# A minibinder at the strand and loops of an acyl-CoA thioesterase

The target, an acyl-CoA thioesterase from the Terrabacteria group: MPISSTYTKTISIPKSAIDENGHVNNVTYVQWMQDIAVEHYASIGGVQAQGPDATWVIREHRIEYLLPAFENEEIEIRTWVENIRRVRSLRKYEFVRKSDGKVVVKGESDWVFVDVRTGRPLAIPTDVENIFKDPKGL

The starting design, an 87-residue minibinder: MEEEFAERVERFFREKIGIEVDVEIERLSEDEFRVYVFRPGSKSRGRRSKTALWMARFREENGRLRLVSESFRYMFNHINILDLIKQ

Predicted starting complex, target first:
């Protein structure tokens, strides 16, 4: 069972996301995954909880491109944190086309909690982990 | 051909990303293959999915390649699939 609730955002696919193949480019999905992860974390009070001496960095992305998506389609982007283990969190993503309810892309990212100065992994404090389970809002 | 695609991937990493790599291609079916990119000398140890810098699965359709899935470790440079398949 995921440790966070699902954060959701709907977008209309802009022309700038479309490549020469006529559909959303893979790099664009990577950017959207990063954007919504930052947005979710900020919305639940994560930035305040972590403090100034620590941050999250991405170690790995994994993405499945199930169906193409096109300009002006409405996509519901869903993201949540599946689990946290010592220094890492696993975040998952679904991109759902609203017109037919189909998942067009699935993604995962591994985040590592690190010391800002050294870049070394830090144990995730209980206060930070609890933001996912009991969001503070704002 | 697989060898030609592997050479194209090696050239891309060297020229666009600036790193030397070893590339391995694994045929999955008649129309699908997976490419693995490793740092030199690391590809033969452990599970390939755990040591690869980039791994991608492609489907061959009507003479074209379609990206089905990918995974990559954090790097400052991104791989735009158009840069690989346009050549």
């Amino acid at each position: 069972m995921p440790i966070s609730s699902t954060y959701t955002k709907t977008i209309s696919i802009p022309k700038s996301a479309i490549d020469e193949n006529g559909h959303v480019n893979n790099v664009t999905y990577v950017q959207w995954m990063q954007d919504i992860a930052v947005e979710h974390y900020a919305s639940i009070g994560g930035v305040q909880a972590q403090g100034p001496d620590a941050t999250w960095v991405i170690r790995e992305h994994r993405i499945e491109y199930l169906l193409p998506a096109f300009e002006n389609e409405e996509i519901e982007i869903r993201t949540w944190v599946e689990n946290i283990r010592r220094v890492r969190s696993l975040r998952k993503y679904e991109f759902v086309r609203k017109s037919d309810g189909k998942v067009v892309v699935k993604g995962e990212s591994d985040w590592v909690f690190v010391d800002v100065r050294t870049g070394r992994p830090l144990a995730i404090p209980t206060d930070v982990e609890n933001i996912f389970k009991d969001p503070k809002g704002l | 051909m697989e060898e030609e695609f592997a050479e194209r991937v090696e050239r891309f990493f060297r020229e666009k990303i600036g790193i030397e790599v070893d590339v391995e291609i694994e045929r999955l079916s008649e129309d699908e293959f997976r490419v693995y990119v490793f740092r030199p000398g690391s590809k033969s140890r452990g599970r390939r999915s755990k040591t690869a810098l980039w791994m991608a699965r492609f489907r061959e359709e009507n003479g074209r390649l379609r990206l089905v899935s990918e995974s990559f470790r954090y790097m400052f440079n991104h791989i735009n699939i158009l840069d690989l398949i346009k050549q």

The binder's fourth strand paired with a target strand running from Ile58 to Tyr65. The binder's following loop and second helix met target Asn25, Asn26 and Val27, and an acidic loop carrying Asp19 and Glu20. All structures and binding outcomes here were computed rather than measured.

Each trial altered the working design, meaning the best binder so far, and was compared with it. Substitutions always name binder residues.

## The paired strands

In trial 1, the binder with Arg73→Val was predicted to bind far less avidly. No reliable binding pose emerged. Arg73 had only grazed target Arg59 and Glu60, so its contacts did not explain the loss.

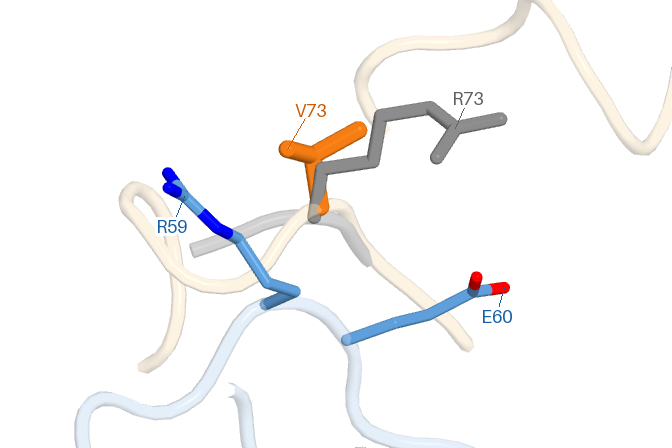
Arg73→Val overlaid on the earlier pose near target Arg59 and Glu60, with the old side chain gray, the new one orange and target residues blue. Throughout, dashed lines are the polar contacts of just the one model drawn; the text follows the consensus of the predictions, so the two can differ.

When trial 2 made Glu70→Thr, predicted binding went down sharply. Glutamate had hydrogen-bonded to target Asn26 and Tyr65 and rested against Tyr65; threonine, probably too short to reach, kept only the backbone bond to target Ile63. Binder Leu82 gained contact with target Val27, but binder residues 79 to 81 lost their hydrogen bonds to target Asn25 and Asn26.

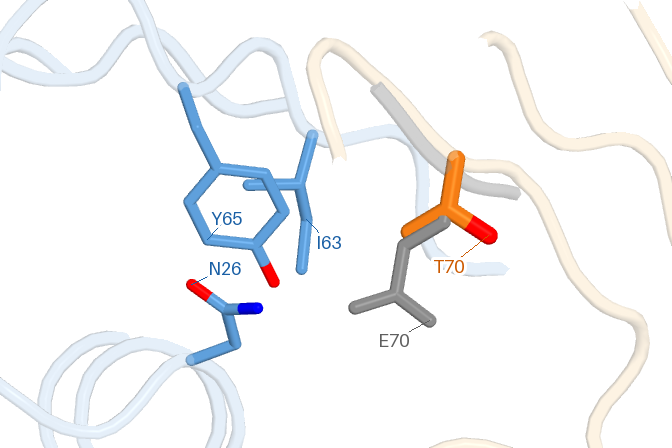
Glu70→Thr beside target Asn26, Ile63 and Tyr65.

Trial 3 evaluated Glu70→Asp, and the result was a much looser binder in the prediction. Aspartate kept the charge but was a carbon shorter, and the binder could not be placed with confidence. Negative charge alone was apparently not enough.

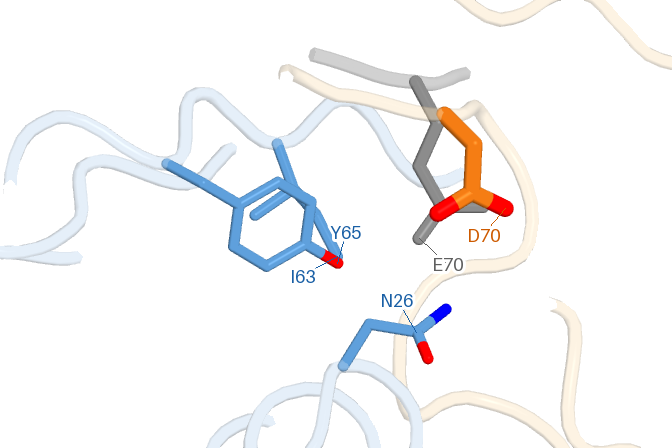
Glu70→Asp overlaid on the earlier pose beside target Asn26, Ile63 and Tyr65.

In trial 4, Phe72→Tyr rendered the modelled binder less sticky. Phenylalanine had nestled against target Val30, His61 and Ile63, whereas tyrosine kept only the packing and backbone bond with His61. The added hydroxyl probably suited this largely nonpolar patch poorly.

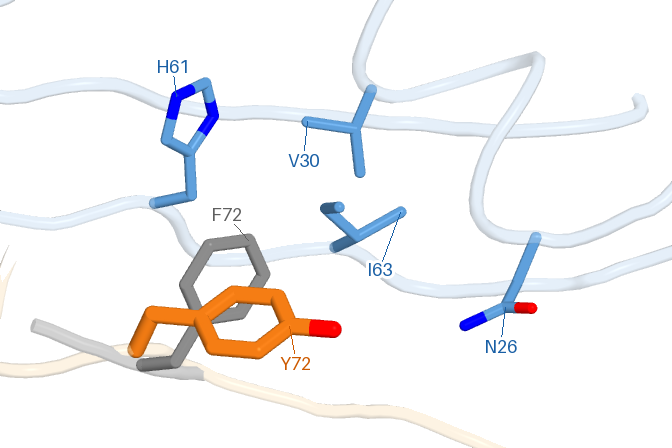
Phe72→Tyr among target Asn26, Val30, His61 and Ile63.

Trial 5 combined Leu67→Glu, Glu70→Val, Phe72→Ser and Tyr74→Glu, and the expected effect was much weaker binding. The old side chains had covered the target strand from Ile58 to Tyr65, and the variant had no dependable pose. Lost hydrophobic surface was a plausible cause, though no single substitution could be blamed.

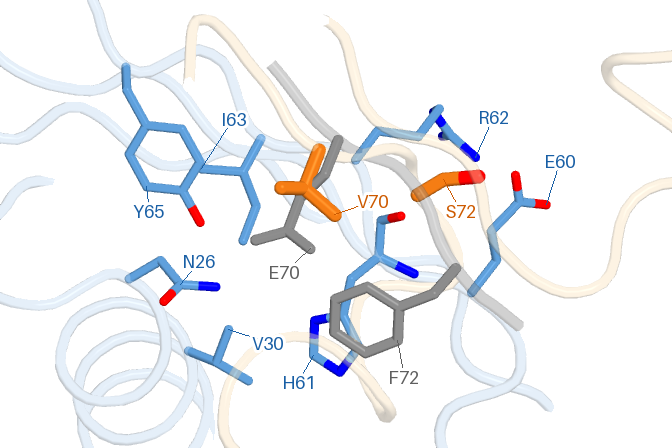
Phe72→Ser and Glu70→Val overlaid on the earlier pose near target Asn26, Val30, His61, Ile63 and Tyr65.

Given Arg11→Glu, Ser42→Glu, Glu70→Arg and Ile79→Arg in trial 6, predicted binding dropped steeply, leaving no convincing complex. Binder Arg11 and Ser42 had made no lasting target contact, while Glu70 and the Ile79 backbone had bonded to target Asn26. Long, charged arginines may have disturbed that region. The starting sequence remained the working design.

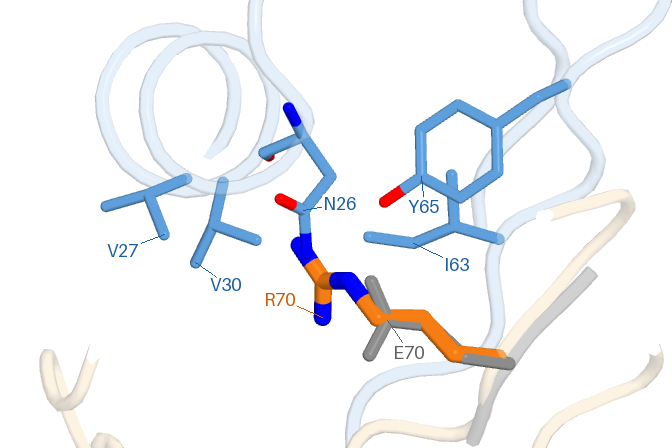
Glu70→Arg overlaid on the earlier pose near target Asn26, Ile63 and Tyr65.

## The second helix and the stretch leading to it

In trial 7, the binder with Leu82→Pro was predicted to bind more avidly. Like leucine, proline lay against target Asp19 and Glu20. Binder Asn77 gained a hydrogen bond to target Gln34, while binder Asn80 lost its packing against target Val27. Proline restricts the backbone and often suits a helix's first turn, so it may have steadied this segment. It was carried forward.

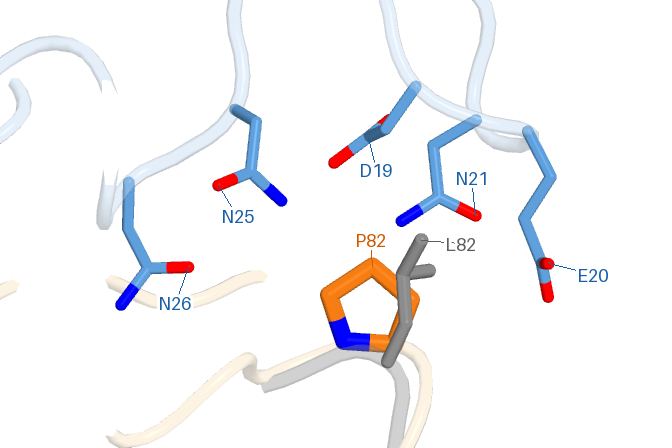
Leu82→Pro beside target Asp19, Glu20, Asn21, Asn25 and Asn26.

When trial 8 made Glu70→Leu, Arg73→Pro, Tyr74→Ser and Asn77→Ser, predicted binding went up. Leu70 gave up glutamate's side-chain hydrogen bonds but still lay against target Tyr65, a good partner for a nonpolar group. Ser74 kept tyrosine's contacts with target Ile58 and Arg59 and added a hydrogen bond to the Ile58 backbone. Pro73, like arginine, only brushed the target, and Ser77 lost the bond to target Gln34. Credit could not be divided, and all four substitutions entered the working design.

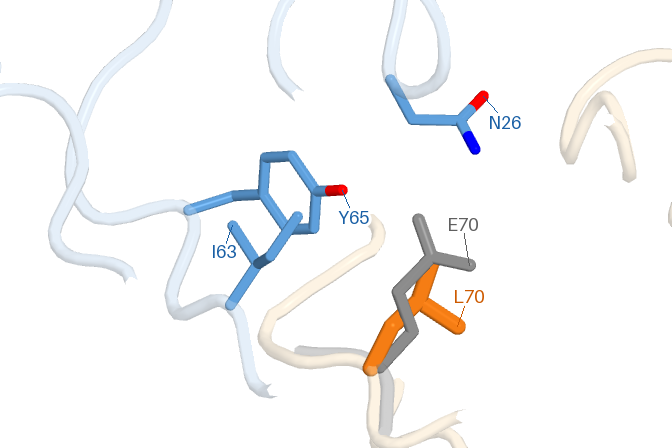
Glu70→Leu beside target Asn26, Ile63 and Tyr65.

Trial 9 evaluated Val68→Ile, Ile79→Leu, Asn80→Met and Pro82→Ala, giving a far looser predicted binder. Ile68 preserved the backbone pairing with target Tyr65, and binder Arg66 gained a bond to the backbone of target Leu66. However, binder residues 79 to 81 lost their hydrogen bonds to target Asn25 and Asn26, and position 82 no longer rested on target Glu20. Those losses probably outweighed the gain.

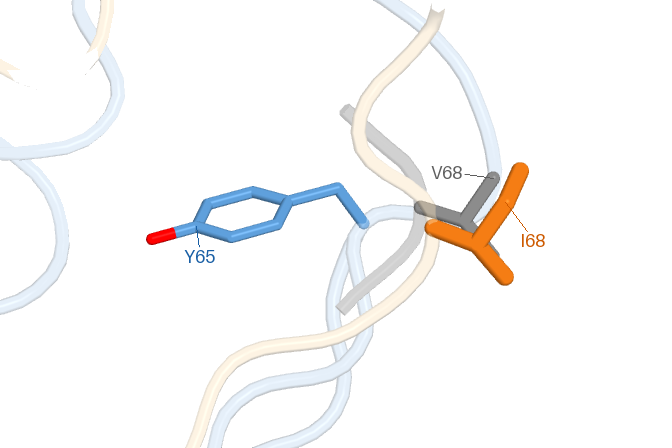
Val68→Ile beside target Tyr65.

## Side chains facing the target's strand and acidic loop

In trial 10, Leu70→Ala rendered the modelled binder less sticky. The backbone bond to target Ile63 survived, but the packing against target Tyr65 disappeared. As with threonine and aspartate, the side chain seemed too short to cover that ring.

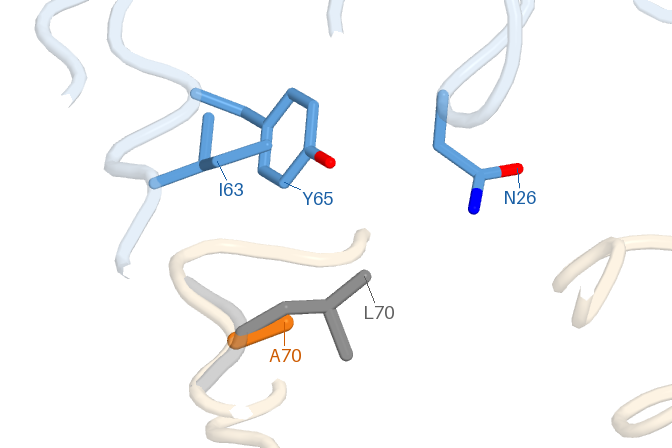
Leu70→Ala beside target Asn26, Ile63 and Tyr65.

The expected effect of Lys86→Ile, in trial 11, was much weaker binding. Lysine had formed a salt bridge with target Glu20, whereas isoleucine found no lasting partner. Binder Asp83 came close to the like-charged target Asp19. Although binder Asn80 regained packing against target Val27, Leu70 lost its contact with target Tyr65, and the binder's backbone bonds to target Asn26 vanished. The positive charge probably helped position the helix against the acidic loop.

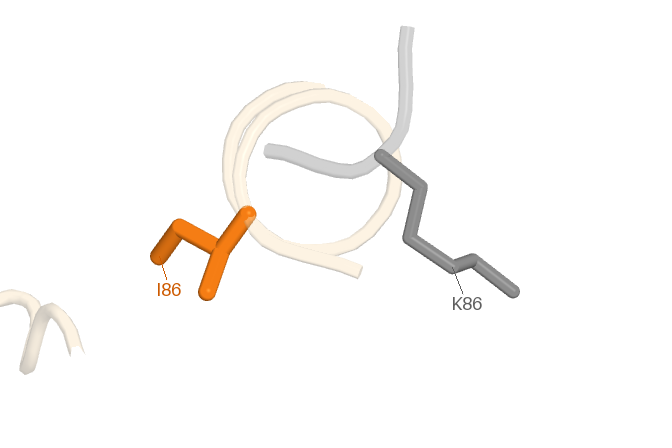
Lys86→Ile, with the old binder overlaid on the new pose.

Given Phe72→Glu in trial 12, predicted binding dropped steeply, and no trustworthy pose remained. A carboxylate had replaced the ring that covered target Val30, His61 and Ile63. Burying a charge is costly, which may explain why this change fared even worse than tyrosine had.

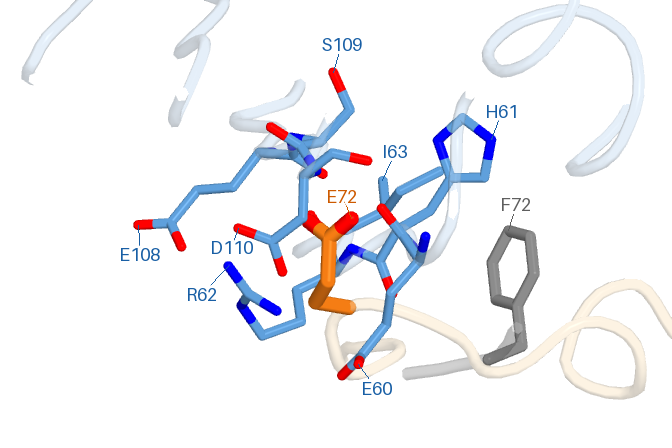
Phe72→Glu overlaid on the earlier pose near target Glu60, His61, Arg62 and Ile63.

In trial 13, the binder with Pro82→Ala was predicted to bind less avidly. Proline had rested on target Glu20, while alanine merely skimmed that loop, although binder Leu70 gained contact with target Asn26. Proline's advantage over both leucine and alanine suggested that its rigid ring mattered more than size.

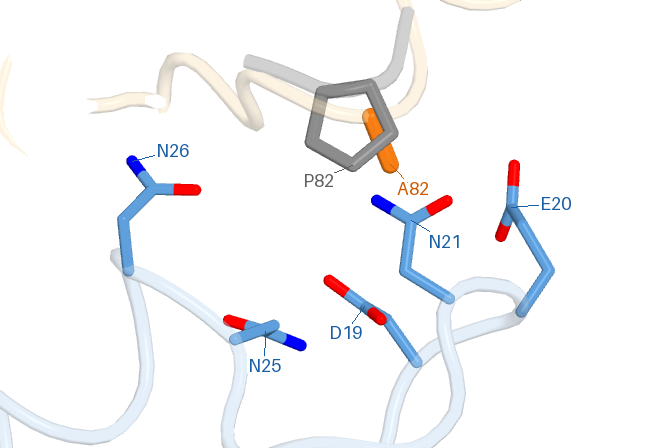
Pro82→Ala beside target Asp19, Glu20, Asn21, Asn25 and Asn26.

## The fourth strand and its adjoining loop

When trial 14 made Ser69→Gln, Leu70→Tyr, Ser74→Thr and Asn80→Gln, predicted binding went down sharply. Positions 69 and 70 lost their packing against target Glu64 and Tyr65, respectively. Thr74 kept serine's hydrogen bonds and added one to target His61, but no longer packed against target Ile58. Gln80 traded the bond to target Asn25 for contact with target Val27. Any of these losses could have contributed.

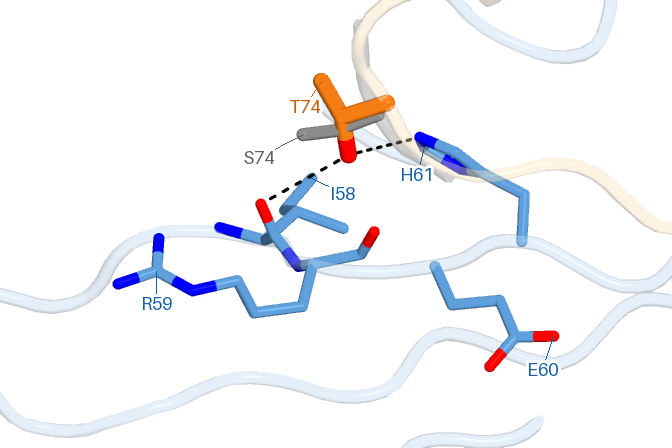
Ser74→Thr beside target Ile58, Arg59, Glu60 and His61.

Trial 15 evaluated Leu67→Gln, Leu70→Ile, Ser71→Tyr and Ile81→Leu, and the computed result was a much looser binder with no settled pose. Leu67, Leu70 and Ile81 had between them covered target Asn26 and Tyr65, while Ser71 had made only glancing contact. Altered polarity and branching may have spoiled that fit.

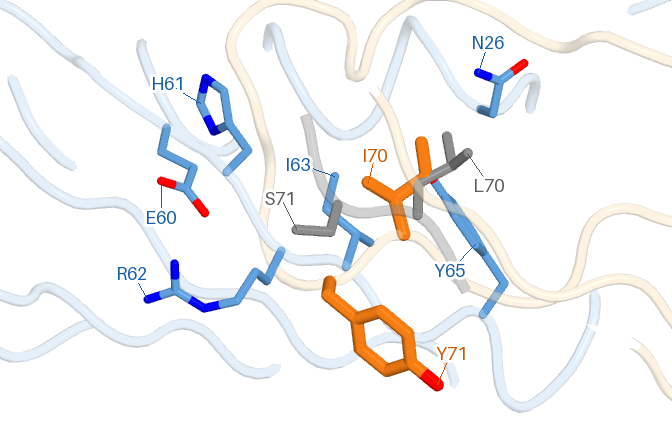
Ser71→Tyr and Leu70→Ile overlaid on the earlier pose near target Asn26, Glu60 to Ile63, and Tyr65.

In trial 16, Asn80→Val rendered the modelled binder far less sticky. Valine leaned on target Val27 but could not replace the hydrogen bond to target Asn25. The backbones of binder Ile79 and Ile81 also let go of target Asn26, and Pro82 lost its packing against target Glu20. Asparagine probably held the loop in a shape that supported its neighbors' contacts.

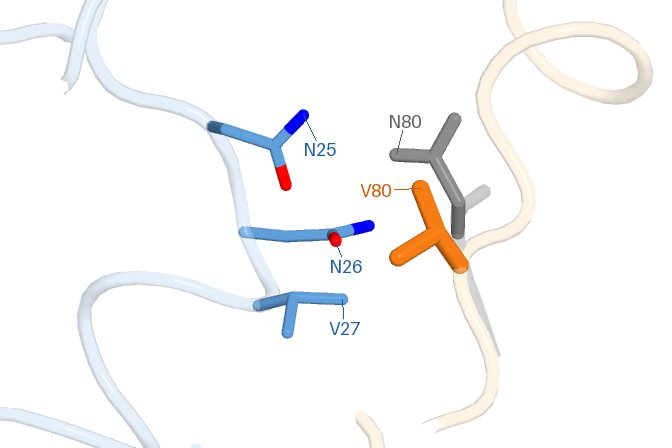
Asn80→Val beside target Asn25, Asn26 and Val27.

Given Leu67→Glu, Ser74→Glu, His78→Tyr and Ile81→Thr in trial 17, predicted binding dropped steeply, and the binder's placement was uncertain. Leu67 and Ile81 had lain against target Asn26, Ser74 had bonded to the backbone of target Ile58, and His78 had scarcely met target Val27. Added charge and reduced nonpolar packing were possible causes that could not be separated.

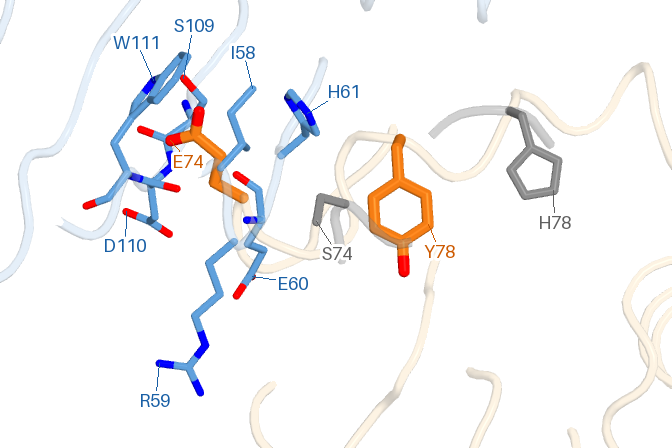
Ser74→Glu and His78→Tyr overlaid on the earlier pose near target Ile58 to His61 and Ser109 to Trp111.

## The whole interface

The best design came from trial 8 and carried Glu70→Leu, Arg73→Pro, Tyr74→Ser, Asn77→Ser and Leu82→Pro. It was predicted to bind far better than the start, with a confidently modelled interface.

Its sequence: MEEEFAERVERFFREKIGIEVDVEIERLSEDEFRVYVFRPGSKSRGRRSKTALWMARFREENGRLRLVSLSFPSMFSHINIPDLIKQ

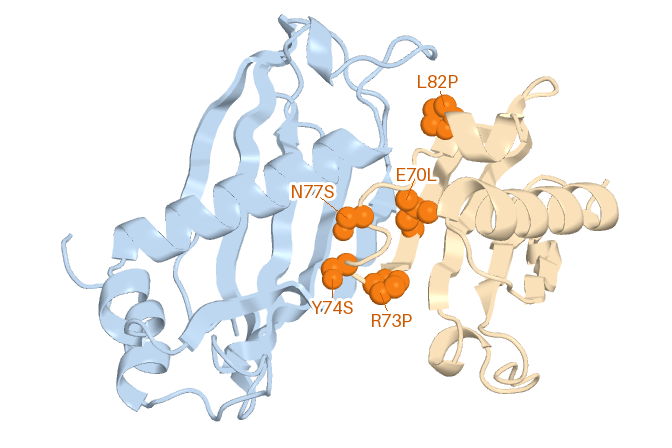
The final complex, with the target pale blue, the binder pale orange and side chains that differ from the start as orange spheres.

The predictions favored a binder strand paired with the target's through the backbones of positions 68, 70, 72 and 74. On that frame, they favored phenylalanine at 72 against target Val30, His61 and Ile63, and a side chain at 70, such as leucine, able to cover target Tyr65. Binder Leu67, Ser74 and Ile81 also carried contacts, though they were only ever changed alongside other positions. Beyond the strand, the preferred residues were asparagine at 80 for target Asn25, proline at 82, and lysine at 86 for target Glu20.

The predictions disfavored polar or charged groups at 72, short side chains at 70, loss of the positive charge at 86, and changes that pulled the backbone of binder residues 79 and 81 away from target Asn26.